The starting design is a helical minibinder of 65 residues that lays its first two helices across strands and loops of its target, a DUF4280 domain-containing protein from Bacillales.

Target sequence: MAQVVENLETESTEQEQFSYVVHGAIISCEHGSHLNYLNLPQDHGVYIKGKAVMNVGDRNPENIPTFGVCLQLKKPCTPVCSIDWLEGMENVNVEGKQALLNRCHTQCSAGGGKIDIVHDGQEELEIPIQGF

Starting design: SEKKFIERFLRQAAEIFFRRRLEEEKFLERILPSLRKKGLLPKMSEEEAKKLFKKYVEEFKKENN

Here is the predicted structure of the unmutated complex.
């Protein structure tokens, strides 16, 4: 199950803060009409407060859904990401790839839009985030 | 057209913000660069975008009591 828990959570207090991205993060494409959520239908077995931690390999269609309409192509958005997320956490792997951070970005090769993470998906302490 | 796009984007962003109970300053800092790229030309300034975002948040609050 979750093996590396507390260290992942303490990284968020730095200047130039970076946080680990979990299932349910909010993503944006610079040419997209809408924000969307980062999906993780099969988790990697690492958790922060009950939420599954993502890795830089989570850039496939099951992870990155449509951003609505592509302003560049002027047609429905179908993201095509051929590269892993860039700038993952050095020295921290989740299921064989670097842990995904809120600083990470990738690019859609269809419309050329940069895709980045606008919210890491972690809940505030006020609301329970345990999966039970 | 581009202004309508920005308005639609901000309305959806405000809905996500409200439903997820996000922190406003942090959330805006992450989405405003995207707005600058999409249409910060004479059509809508950063201050106008923030005001419109807050207006939509208030509308969602009223709709959900």

Every structure here is a prediction, and every effect on binding is computed from those structures rather than measured.

On helix 1, Phe5 rests against the target's Gly32, Ser33 and Leu71, while Phe9, Gln12 and Ile16 gather around target Leu35, and Arg20 hydrogen-bonds to the backbone of target Gly24. Leu22, in the following loop, meets target His119. On helix 2, Arg30 lies against target Val118, and Lys38 bonds to the target backbone at Cys29, Glu30 and Gly32. This design is the initial baseline.

The first candidate, Phe5→Asp/Arg20→Tyr, is expected to be a far weaker binder, and is dropped. The model cannot place it reliably, so there are no new contacts to read. Putting a charge near target Leu71 or losing arginine's backbone bond could each be responsible.

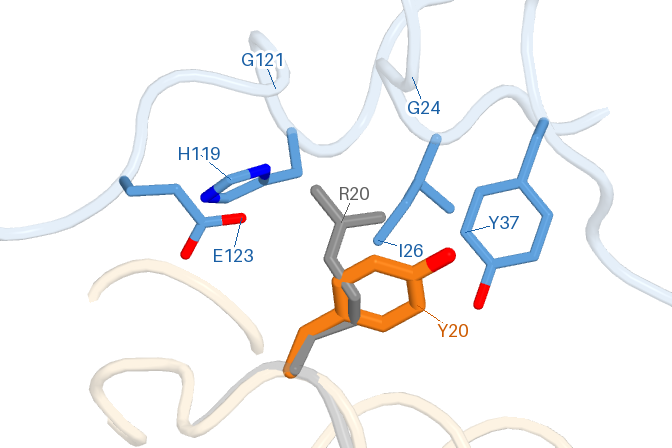
Arg20→Tyr is overlaid on the earlier pose near target Gly24, Ile26 and Tyr37, with the old side chain gray, the new one orange and target residues blue. Dashes in these pictures mark polar contacts in a single prediction; some don't hold up in repeat predictions, and the text doesn't count them.

Phe5→Ala/Arg8→Val is expected to help, and becomes the baseline. Alanine gives up the ring's packing, and valine only grazes target His34, as arginine did. On helix 2, Ser34 gains a hydrogen bond to target Ser28. The ring appears dispensable, though neither mutation can be credited alone.

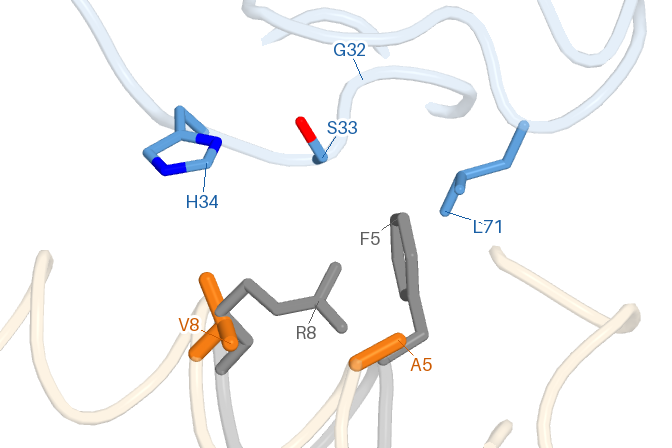
Phe5→Ala/Arg8→Val is shown with target Gly32, Ser33, His34 and Leu71.

Ser34→Gln makes binding more likely, by the model, and is carried forward. Glutamine keeps the bond to target Ser28 and adds packing against both that residue and target Val118, while binder Lys37 gains a salt bridge to target Asp116. The longer, neutral side chain probably spans these strands better than serine can.

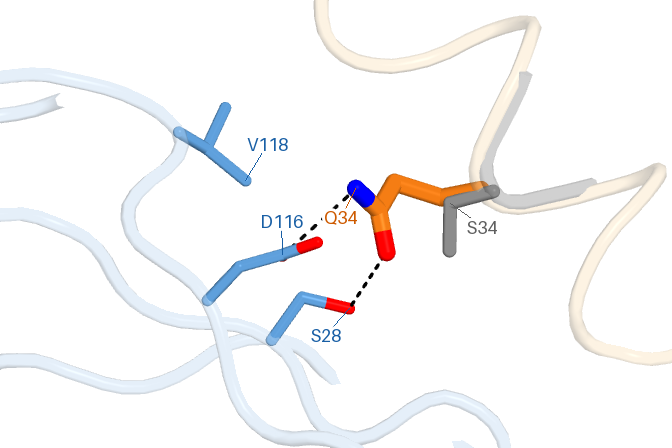
Ser34→Gln appears beside target Ser28, Asp116 and Val118.

Gln12→Arg/Gln34→Ser is expected to hurt badly, so the baseline stands. Arg12 keeps the backbone bond to target Leu35 and adds a bond to target Asn36, but stops packing against the leucine. Ser34 merely brushes target Ser28. Undoing the previous gain plausibly explains part of the loss.

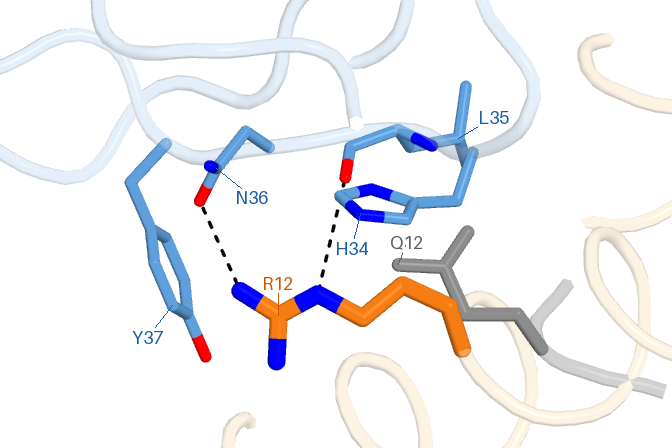
Gln12→Arg is shown with target His34, Leu35 and Asn36.

With Val8→Leu/Arg20→Asp, a weaker binder is expected, and neither mutation is kept. Leu8 finds no lasting contact. Asp20 still touches target Tyr37 and now hydrogen-bonds to it, but the bond to target Gly24 disappears. Aspartate is short and, unlike arginine, cannot donate a side-chain bond to a backbone carbonyl, which may matter here.

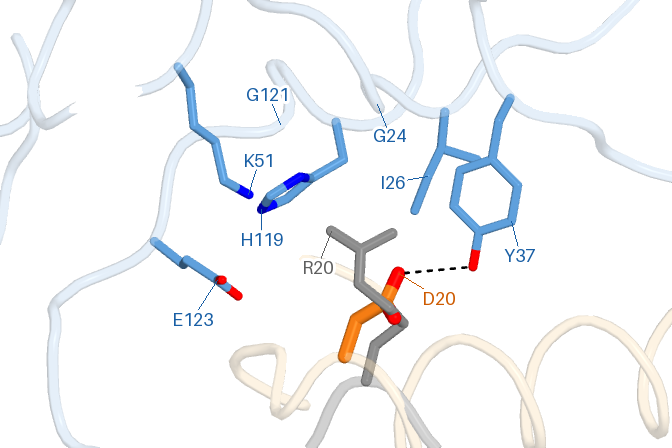
Arg20→Asp is drawn with target Gly24, Tyr37 and Lys51.

Ala13→Ile/Gln34→Arg is much less likely to bind, by the model, and is set aside. Ile13 on helix 1 packs against target Leu35, which alanine hardly reached. Arg34 leaves target Ser28 for a backbone bond to target Ile117 and a salt bridge to target Asp116, while binder Lys37 loses its own bridge there. The positive side chains may be competing, although crowding by isoleucine is also possible.

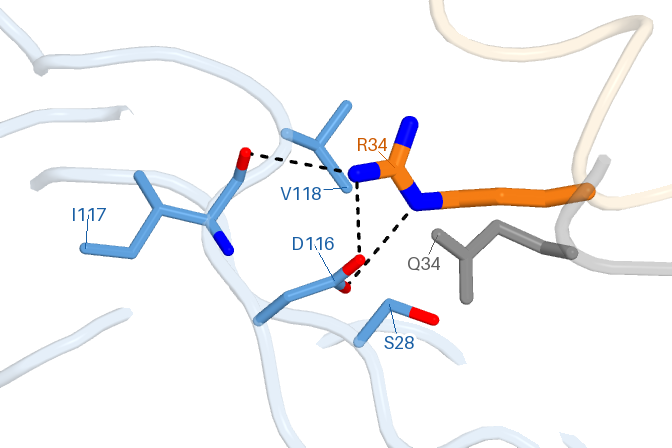
Gln34→Arg appears with target Ser28, Asp116, Ile117 and Val118.

Arg20→Val is expected to hurt, so arginine stays. Valine trades the contacts with target Gly24 and Tyr37 for packing against target Leu125, and the binder shifts. This single mutation suggests that arginine's reach and hydrogen bonding outweigh any repulsion from nearby target Lys51.

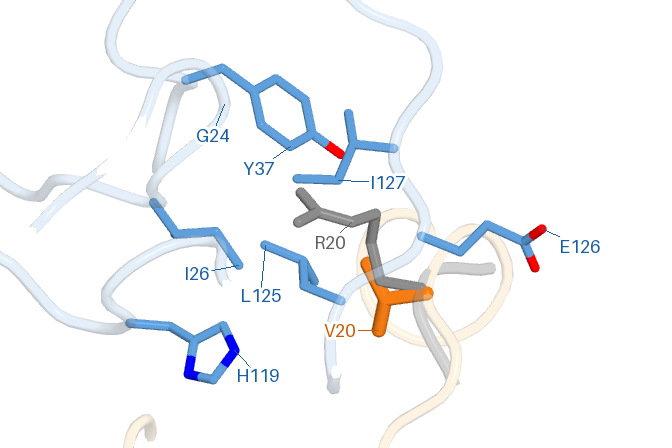
Arg20→Val is shown with target Gly24, Tyr37 and Leu125.

The candidate Gln12→Asn/Lys26→Arg/Arg30→Lys is expected to be a stronger binder, and takes over as the baseline. Asn12 no longer packs against target Leu35, but keeps the bond to its backbone and the contact with target His34. On helix 2, previously unengaged position 26 forms a salt bridge to target Glu124, while Lys30 stays on target Val118 without arginine's bond to the backbone of target Ile117. The new bridge may contribute, but the effects cannot be separated.

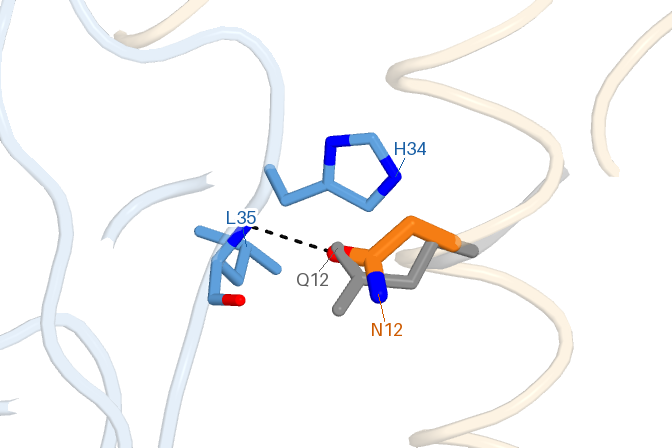
Gln12→Asn sits beside target His34 and Leu35.

Lys37→Arg/Lys38→Ser lowers the modelled likelihood of binding, and both lysines stay. Arg37 bridges to target Glu30 as well as Asp116, but Ser38 loses lysine's backbone bonds to target Cys29 and Gly32. Binder Arg26 also loses its bridge, and Gln34 its bond to target Ser28. The added charge pairing apparently cannot repay these losses.

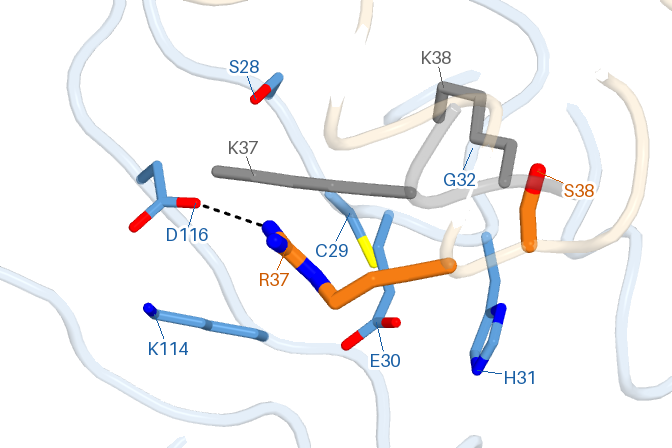
Lys37→Arg/Lys38→Ser is drawn with target Cys29, Glu30, Gly32 and Asp116.

Phe9→Ser/Ala13→Trp is expected to hurt greatly, and is discarded. No dependable arrangement of the complex emerges. Serine removes the ring that covered target Leu35, and tryptophan may be too bulky to replace it from the next helical turn.

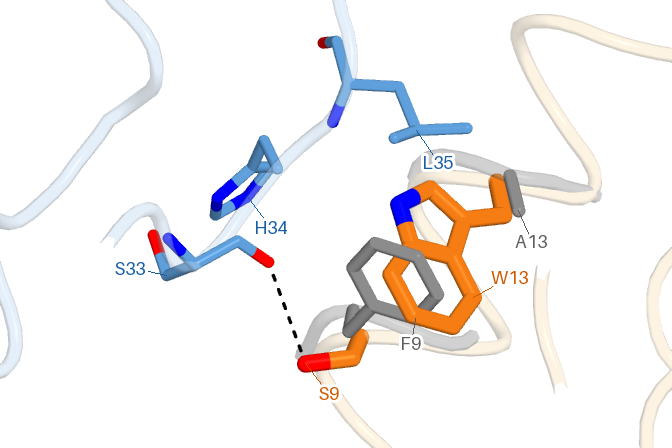
Phe9→Ser/Ala13→Trp appears with target Ser33, His34 and Leu35.

A much weaker binder is expected from Glu23→Ser/Lys38→Ser, leaving the baseline unchanged. Loop position 23 loses only a glancing contact with target Glu124, whereas Ser38 again forfeits the backbone bonds. The binder moves, parting Gln34 from target Val118 and breaking the bridge from Lys37 to target Asp116. Both Ser38 candidates point to lysine as an anchor, though neither tests it alone.

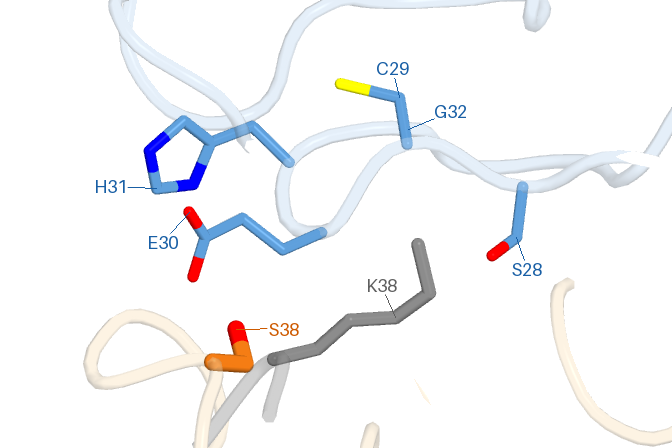
Lys38→Ser is shown with target Cys29, Glu30, His31 and Gly32.

Ile16→Trp/Leu22→Asn is far less likely to bind, by the model, and goes no further. Its position on the target is uncertain. Ile16 had nestled among target Ile26, Leu35 and Tyr37, where tryptophan may not fit, and polar asparagine may be a poor substitute for leucine against target His119.

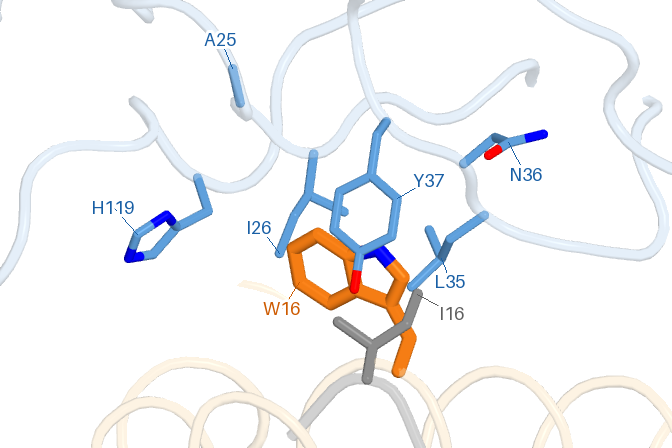
Ile16→Trp is overlaid on the earlier pose among target Ile26, Leu35 and Tyr37.

Asn12→Phe is expected to hurt severely, so asparagine remains. The model finds no convincing placement. Phenylalanine's side chain cannot hydrogen-bond to the backbone of target Leu35, and its bulk may also crowd target His34.

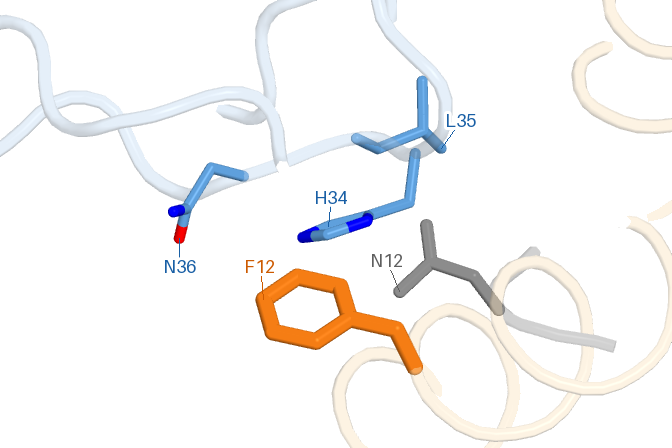
Asn12→Phe is drawn beside target His34, Leu35 and Asn36.

Arg20→Ile/Glu23→Tyr/Gln34→Ser is expected to give a far weaker binder, and is not adopted. Ile20 touches target Ile26 in place of Gly24 and Tyr37, and Tyr23 finds no stable partner. Ser34 bonds to target Ser28 but lacks glutamine's packing and the bond it makes to target Asp116 in the baseline. The binder shifts and Arg26 loses its bridge, so several losses probably add up.

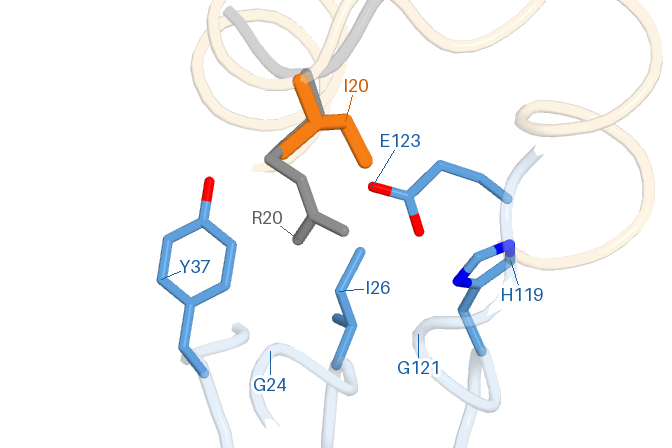
Arg20→Ile appears with target Gly24, Ile26 and Tyr37.

Gln34→Asn makes binding less likely, by the model, and glutamine is retained. Asparagine preserves the bond to target Ser28, but not the bond to target Asp116 or the packing on target Ser28 and Val118. Since the amide is the same and the chain is one carbon shorter, reach is the likely cause.

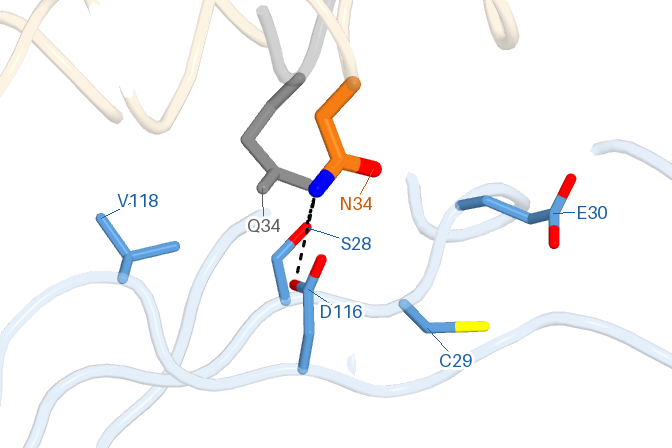
Gln34→Asn is shown with target Ser28, Asp116 and Val118.

Phe17→Val/Pro33→Val is expected to help, and both mutations join the baseline. Neither position, on helices 1 and 2 respectively, holds a target contact before or after. Elsewhere, binder Phe27 settles against target Ile26 and Val118, and Lys30 bonds to the backbone of target Val118. The effect seems indirect: removing proline may regularize helix 2, or the smaller residue at 17 may let the helices repack.

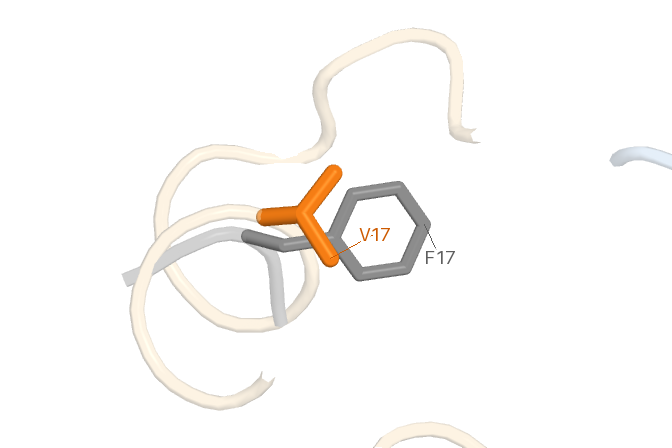
Phe17→Val is shown with no target residue close enough to draw.

Glu2→Asp/Glu7→Lys is expected to leave binding about the same, and the baseline holds. These helix 1 positions engage the target in neither version, which probably explains why even a charge reversal matters little.

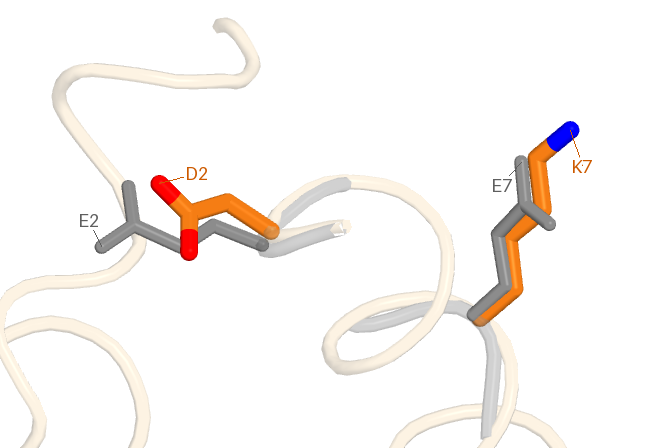
Glu2→Asp/Glu7→Lys appears with no target residue near enough to include.

The best design overall carries Phe5→Ala/Arg8→Val/Gln12→Asn/Phe17→Val/Lys26→Arg/Arg30→Lys/Pro33→Val/Ser34→Gln. It is expected to be a far stronger binder than the start, and its interface is predicted with confidence.

Final design: SEKKAIEVFLRNAAEIVFRRRLEEERFLEKILVQLRKKGLLPKMSEEEAKKLFKKYVEEFKKENN

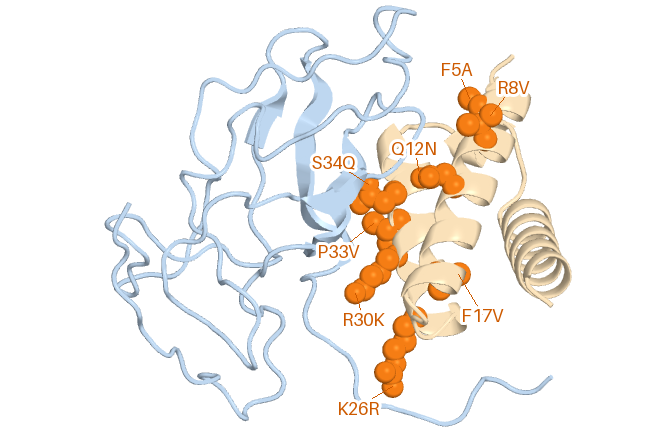
The whole final complex has the target pale blue, the binder pale orange and the side chains that differ from the start as orange spheres.

Against this target, the predictions favor hydrophobic packing bordered by hydrogen bonds, many to the target's backbone. Binder Phe9, Ile16 and Phe27 cover the patch formed by target Leu35, Ile26 and Val118, with Leu22 on target His119. Helix 1 does best with a compact amide at 12 for the backbone of target Leu35, and arginine at 20 to reach target Gly24.

On helix 2, the clearest preference is glutamine at 34, long enough to link target Ser28, Asp116 and Val118. Lysines at 30, 37 and 38 serve the target's Val118, Asp116 and the backbone of Cys29 and Gly32, respectively. The bridge from binder Arg26 is absent from the final interface and seems less essential.

The predictions argue against shortening 34, replacing arginine at 20 or placing phenylalanine at 12. Less certainly, because the mutations came in pairs, they disfavor serine at 9 or 38, tryptophan at 13 or 16, and arginine at 34. Away from the interface, they favor the valine pair at 17 and 33, which may help seat helix 2 against the target's strands.